A binder for this YhcH/YjgK/YiaL family protein, from the Bacteroidota/Chlorobiota group, faces two kinds of chemistry at one site. The target's strands offer greasy leucines and prolines, while the surrounding loops carry aspartates and a glutamate. Our binder, a nanobody, has to cover the first kind of surface without stranding the charges of the second away from water. All structures and outcomes here are computed, with binding changes judged by prediction rather than by experiment.

The target: MTFLGGHDLTTLEAGRHDIDGDRLYAIVADDSARDDVNPLEAHRAYIDVQLAVTGSFPVLWRPLETCTMLRADYAADSDIILYDDMPSSLILLEPGTALVLHPNDAHAPQPPDVAVRKIVFKVSVKL

The starting nanobody: DVQLQASGGGSVQAGGSLRLSCVASQNIPPNVLMGWYRQVPGSQRERVALIQNDLAAYAGSVEGRFTISRDNAKNSIYLQMNNLKPEDSAVYYCRANARGIYWGQGTQVTVSS

Computed backbone of the complex, before any changes:
């Protein structure tokens, strides 16, 4: 990916970076430890590609078609629907790997234990 | 408040095995995320293994060698460490994320070549 090859990911400014307008953008975030457990979420308009730049964090996962315990109905302004279902997989996302989350992937990135830098690429499902 | 007591560290030759134990002071519901972490002096503490319900995840450096497990009747989680390498030498900590972050005291693991 040209964006990854053209930048030092550890020194990018936090926040949104447009790559191709709303079709493709990146969110650079510096997270710190929290004591929350995030619920499963899904997106309809975008595919997420999540990377850990520094550190690692857990991600919970479940196939959306198996989710039955609606927590919050879809909100178009945030592109988020929430579920209270128990996860079916637990993934530790580490530097050097990417997690691709399609709209049918309900997922819950969990707070890190130590400070992490992560990038979420948002890839529009529309062309 | 939850108190966590980690034990089972020690010295072992490379290729050996150790089993760490972490006992909680009270029942911890199975949906609470728990784990084992390790730290070498001068470095950040790193995740080694996580467990939630019946689901486990591992750092790539230990996958296939370490196994995390839970015994709810004993309020305990365990880390079975097989085929130990000198780079596994560290202080190991257990952690629970249960309406707050709770850490156990560390237990030293030393692997000699």

Residues are numbered sequentially along each chain, not by an antibody scheme. At the start, the nanobody's CDR2 loop lies across the target's strands, while its Y37, R47 and R95 gather around target D113. Each trial makes one substitution in the template, meaning the best design so far.

Problem: What does L55M do in the nanobody's CDR2?

Solution: It is computed to be unfavorable. L55 rests against a run of target residues, P87, S88, S89 and L90. With methionine, the complex has no reliable predicted arrangement, so new contacts cannot be read. Methionine is also hydrophobic, but it is unbranched and more flexible, which suggests that shape matters here too.

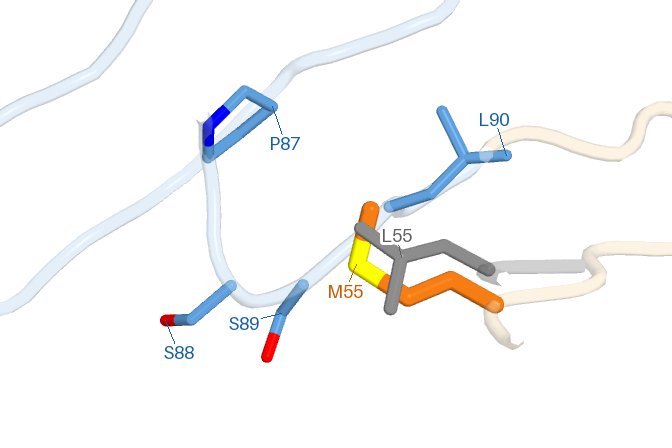
L55M, with the old side chain in gray, the new one in orange and target P87, S88, S89 and L90 in blue. Only one of the repeated predictions is pictured each time, with dashes for its possible hydrogen bonds; only those that persist from model to model count as bonds in the text.

Problem: How does N97D fare in CDR3?

Solution: The change is computed to be strongly unfavorable. The binder's N97 only grazes target D35, D36 and V37, and the variant cannot be placed with confidence. Aspartate keeps nearly the same shape but brings a negative charge beside two acidic residues, making repulsion a likely cause.

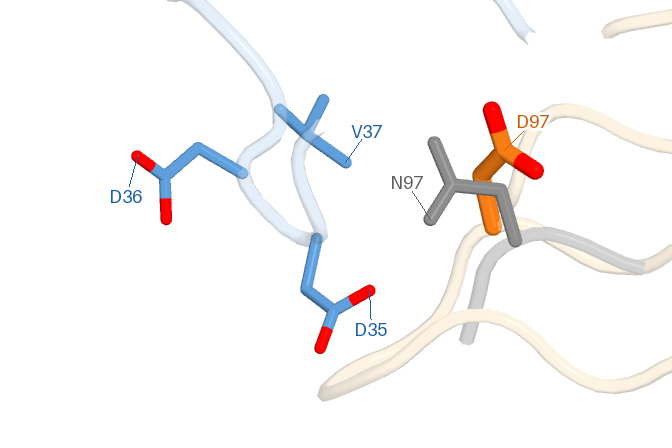
Close-up of N97D with target D35, D36 and V37.

Problem: What happens with L55G, which removes that CDR2 side chain altogether?

Solution: The computed effect is strongly unfavorable, and no dependable model of the complex emerges. Glycine has nothing to lay against target P87 through L90, and it loosens the backbone. Losing that hydrophobic cover probably accounts for much of the penalty.

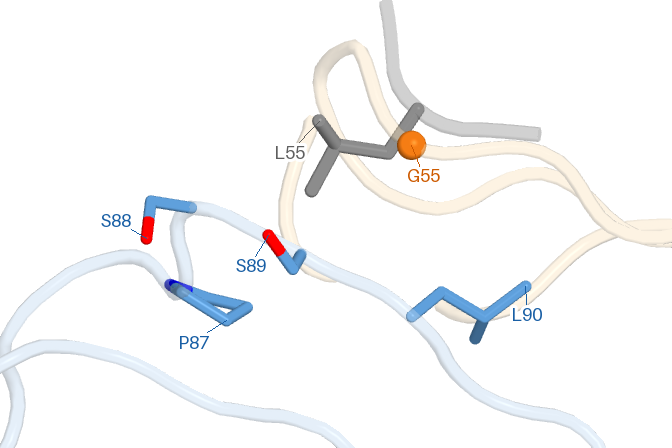
Close-up of L55G with target P87, S88, S89 and L90.

Problem: And L55R, a long, charged side chain at the same position?

Solution: This is computed to be very unfavorable, with the binder's placement left uncertain. The target stretch that leucine covers contains no acidic side chain. Arginine would presumably pay to shed water from its charge without gaining a salt bridge there.

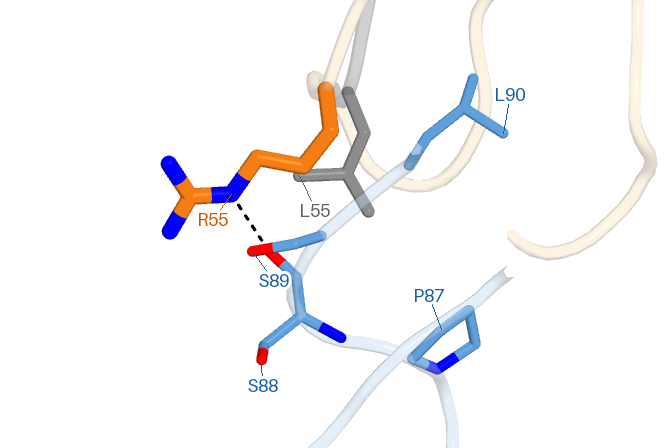
L55R beside target P87, S88, S89 and L90.

Problem: What comes of G100Y in CDR3?

Solution: Tyrosine is computed to be unfavorable. The binder's G100 makes only glancing contact with target D35, and the variant yields no trustworthy complex. A ring may crowd this spot, or the loop may need a backbone shape that glycine adopts most easily.

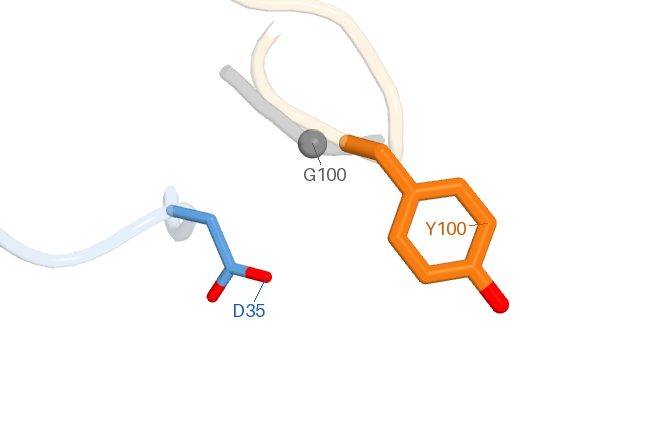
Close-up of G100Y with target D35.

Problem: How does G100D compare with the template?

Solution: It too is computed to be unfavorable, again without a clear binding geometry. The new carboxylate could repel nearby target D35. Since two very different side chains both cost something here, though, the simpler inference is that glycine's small size or flexibility matters.

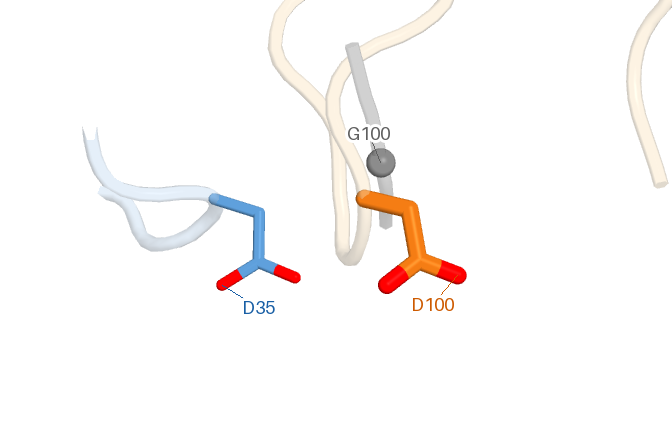
Close-up of G100D with target D35.

Problem: What is the effect of L55I, which swaps leucine for its isomer?

Solution: The swap is computed to be unfavorable, and the model no longer settles on a convincing complex. Isoleucine branches closer to the backbone, so it may not reproduce leucine's fit against target P87 through L90. Like methionine, it costs less than glycine or arginine, consistent with hydrophobicity providing part of what is needed.

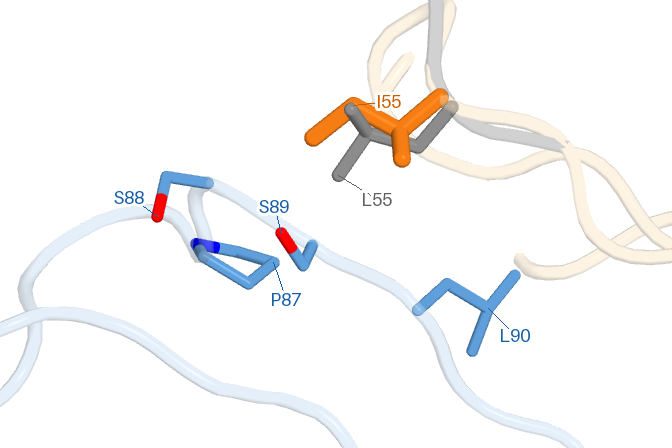
L55I shown with target P87, S88, S89 and L90.

Problem: What does L50W do in CDR2?

Solution: Tryptophan is computed to be strongly unfavorable. The binder's L50 sits against target P58, a nonpolar pairing, and no credible arrangement is predicted once it is replaced. The double ring is probably too large for the space between the proteins.

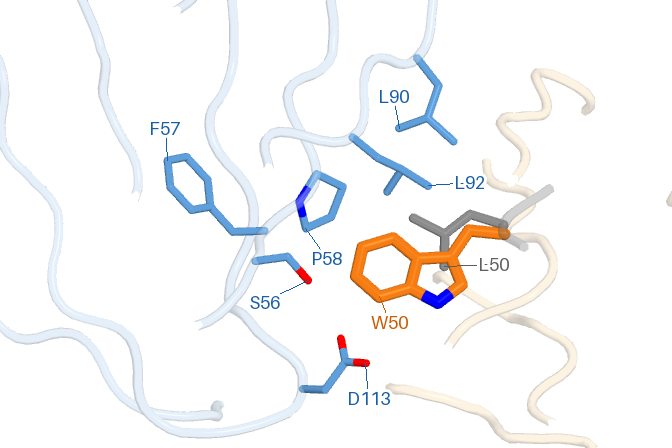
Close-up of L50W with target S56, F57, P58, L90, L92 and D113.

Problem: How does the binder respond to Q52E, also in CDR2?

Solution: The result is computed to be strongly unfavorable. Q52 lightly brushes target L60, P87 and L90, all nonpolar, while the glutamate variant has no reliable placement. The two side chains are almost the same size, so the likely cost is a charge pressed toward a hydrophobic patch.

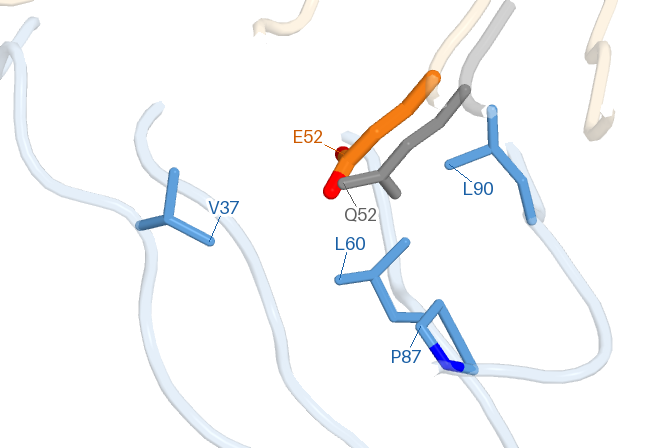
Q52E beside target V37, L60, P87 and L90.

Problem: What follows from Y58F, which removes a hydroxyl from CDR2?

Solution: It is computed to be essentially neutral. The binder's Y58 skims target L92 and E94, and phenylalanine keeps only the faint contact with L92. The hydroxyl apparently contributes little to this interface.

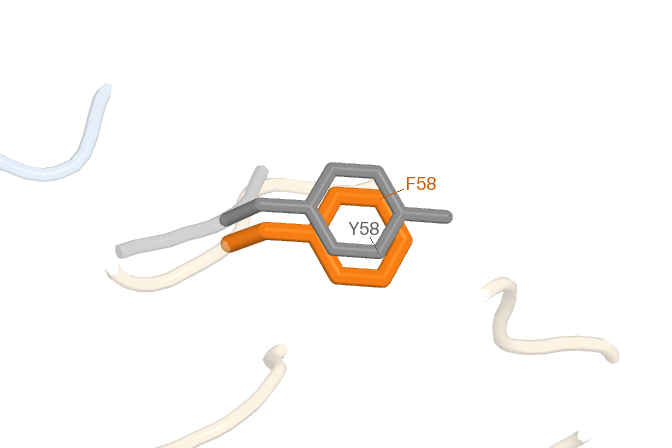
Close-up of Y58F, with no target residue near enough to be drawn.

Problem: What about A56F, a ring in place of a CDR2 methyl group?

Solution: The computed outcome is about unchanged. Alanine and phenylalanine each make only marginal contact with target L90. The ring seems to be accommodated without finding a surface to cover, and nonpolar bulk does little unless it reaches the target.

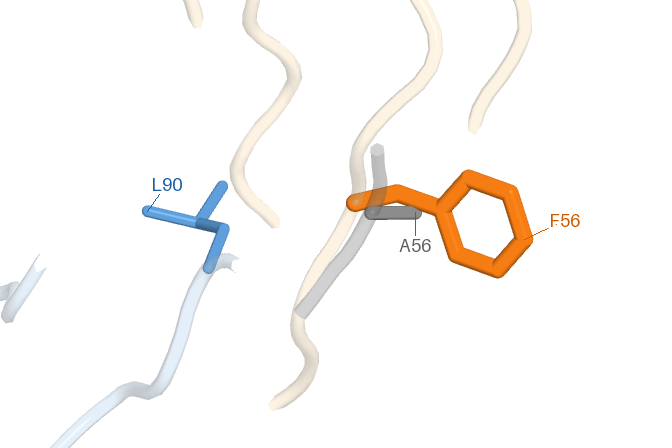
Close-up of A56F with target L90.

Problem: What does L33F do in CDR1?

Solution: It is computed to be strongly favorable. The binder's L33 only grazes target P58 and L90, whereas F33 settles against L60, L90 and Q110. Elsewhere, binder L50 gains contact with target L90, and binder A57 with target L92. The broad, flat ring appears to fill space that leucine leaves open over the hydrophobic strands. L33F is carried forward in the new template.

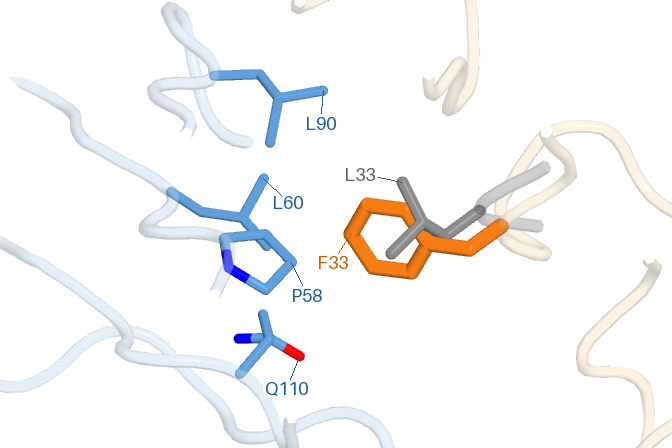
L33F shown with target P58, L60, L90 and Q110.

Problem: On this template, how does L55S fare?

Solution: Serine is computed to be strongly unfavorable, and the complex becomes uncertain. Small and polar, it cannot be expected to cover target P87 through L90 as leucine does. Even with F33 present, the interface seems to depend on a sizeable nonpolar side chain here.

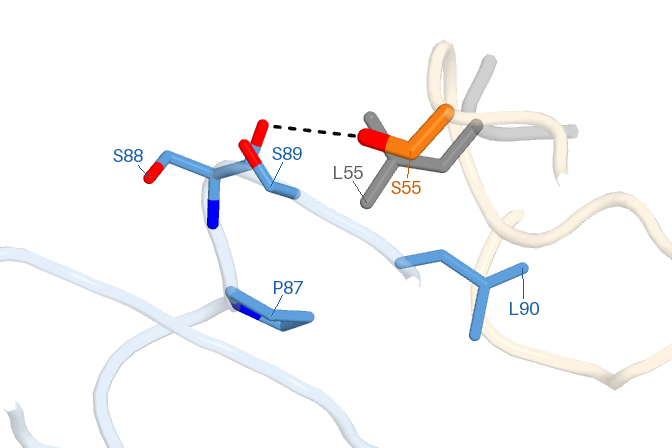
Close-up of L55S with target P87, S88, S89 and L90.

Problem: What is the effect of A59N in CDR2?

Solution: The substitution is computed to make little difference. Asparagine, like alanine, just brushes target L92 and E94, and its amide gains no hydrogen bond to the target. Binder A57 loses contact with target L92, at no evident cost. The template keeps A59.

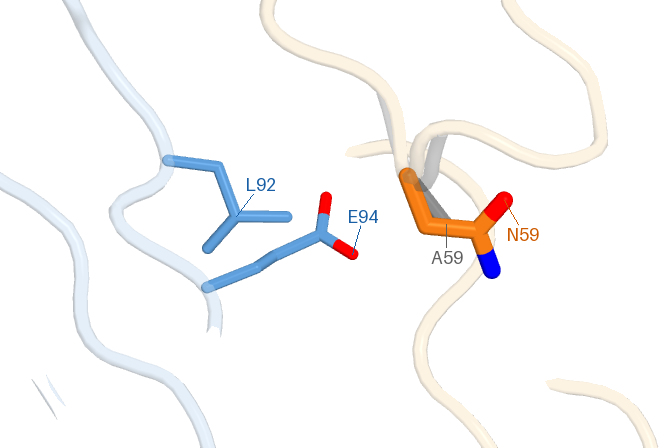
Close-up of A59N with target L92 and E94.

Problem: What happens with A57Y, two positions along the same loop?

Solution: It is computed to be strongly unfavorable. The binder's A57 nestles against target L90, I91 and L92, but tyrosine retains only L92. Binder L50 also loses target P58 and L90, and the backbone hydrogen bond from binder G60 to target E94 disappears. These wider losses suggest that the ring props apart surfaces that alanine lets meet.

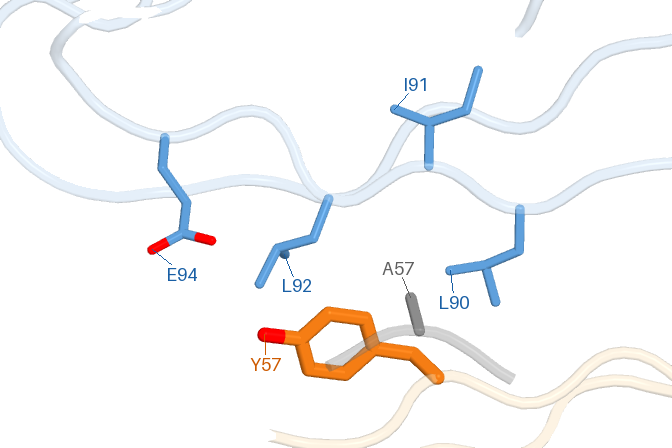
A57Y beside target L90, I91, L92 and E94.

Problem: How does L50Y compare with the template?

Solution: The computed change is strongly unfavorable. Leucine contacts target P58 and L90; tyrosine keeps P58, gives up L90 and reaches D113, forming a hydrogen bond to it. The contacts alone do not explain so large a penalty. Taken with tryptophan, the result suggests that aromatic bulk fits poorly here, even when it adds a hydrogen bond.

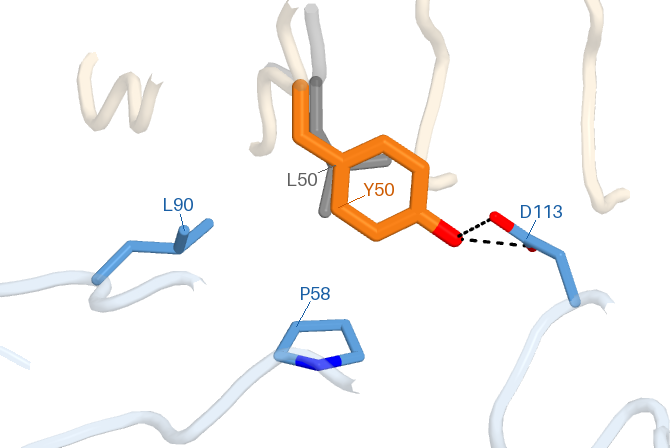
Close-up of L50Y with target P58, L90 and D113.

Problem: What does A57F do?

Solution: Phenylalanine is computed to be very unfavorable, leaving no dependable model to inspect. It lacks tyrosine's hydroxyl yet also carries a large penalty. That points to ring size as the trouble where alanine lies against target L90, I91 and L92.

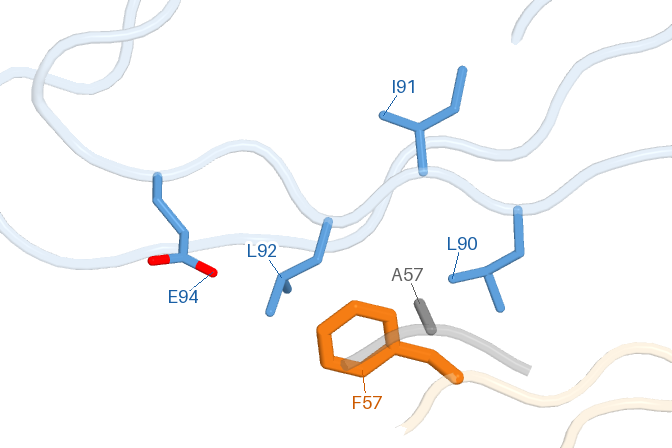
Close-up of A57F with target L90, I91, L92 and E94.

Problem: What comes of N97S in CDR3?

Solution: It is computed to be roughly neutral. In this template the binder's N97 just grazes target R34, and serine makes no consistent contact. Asparagine therefore seems dispensable, which supports blaming the earlier aspartate penalty on charge. The template keeps N97.

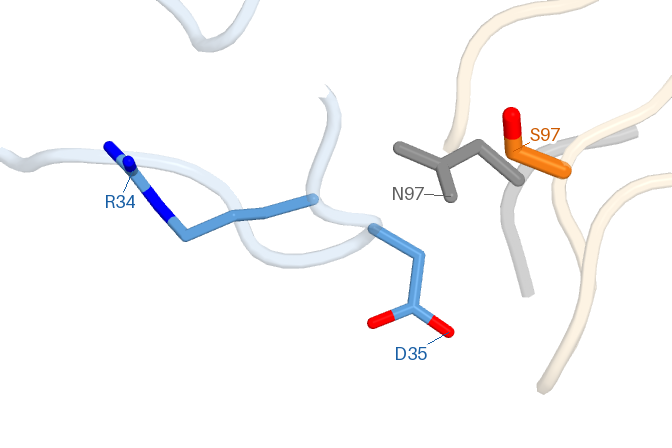
N97S shown with target R34 and D35.

Problem: How does Q52Y fare in CDR2?

Solution: Tyrosine is computed to be favorable. Glutamine only skims target L60 and P87, while Y52 lies against both and reaches V37 as well. The gain comes despite lost contacts between binder L50 and target L90, and between binder A57 and target L92. An uncharged ring plausibly suits this nonpolar patch for the same reason that glutamate does not. Q52Y joins the template.

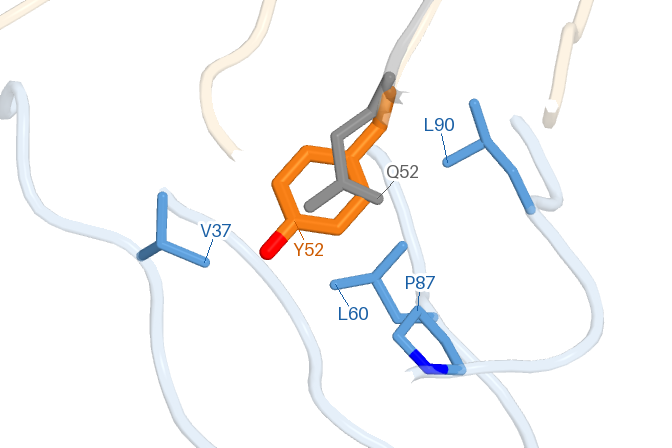
Close-up of Q52Y with target V37, L60, P87 and L90.

The best design overall carries L33F and Q52Y. It is computed to be much more favorable than the start, although confidence in its predicted interface is only moderate.

Its sequence: DVQLQASGGGSVQAGGSLRLSCVASQNIPPNVFMGWYRQVPGSQRERVALIYNDLAAYAGSVEGRFTISRDNAKNSIYLQMNNLKPEDSAVYYCRANARGIYWGQGTQVTVSS

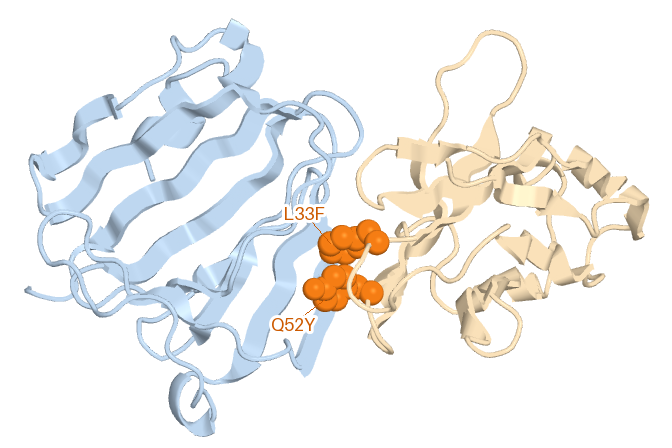
The whole final complex, with the target in pale blue, the binder in pale orange and the side chains that differ from the start as orange spheres.

The predictions favor a binder that covers the target's hydrophobic face with side chains sized to each spot. Aromatic rings suit binder positions 33 and 52: in the final model, F33 contacts target V37, P58, L60, L90 and Q110, and Y52 contacts V37, L60 and P87. Leucine is preferred at binder position 55, along target P87 through L90, over every replacement tried. Binder L50 against target P58 and binder A57 against target L90 appear to have no room for a ring.

Around that core, the models keep polar partners for the target's acidic loops. Binder R47 and R95 form salt bridges with target D113, and binder Y37 hydrogen bonds to it, though no trial tests these three. The backbones of binder G60 and G100 hydrogen bond to target E94 and D35, respectively.

Binder positions 56, 58 and 59 tolerate the substitutions tried without a predicted gain, and 97 accepts serine. The predictions argue against negative charge at binder positions 52 and 97, against replacing the glycine at 100, against small or charged residues at 55, and against aromatic bulk at 50 and 57.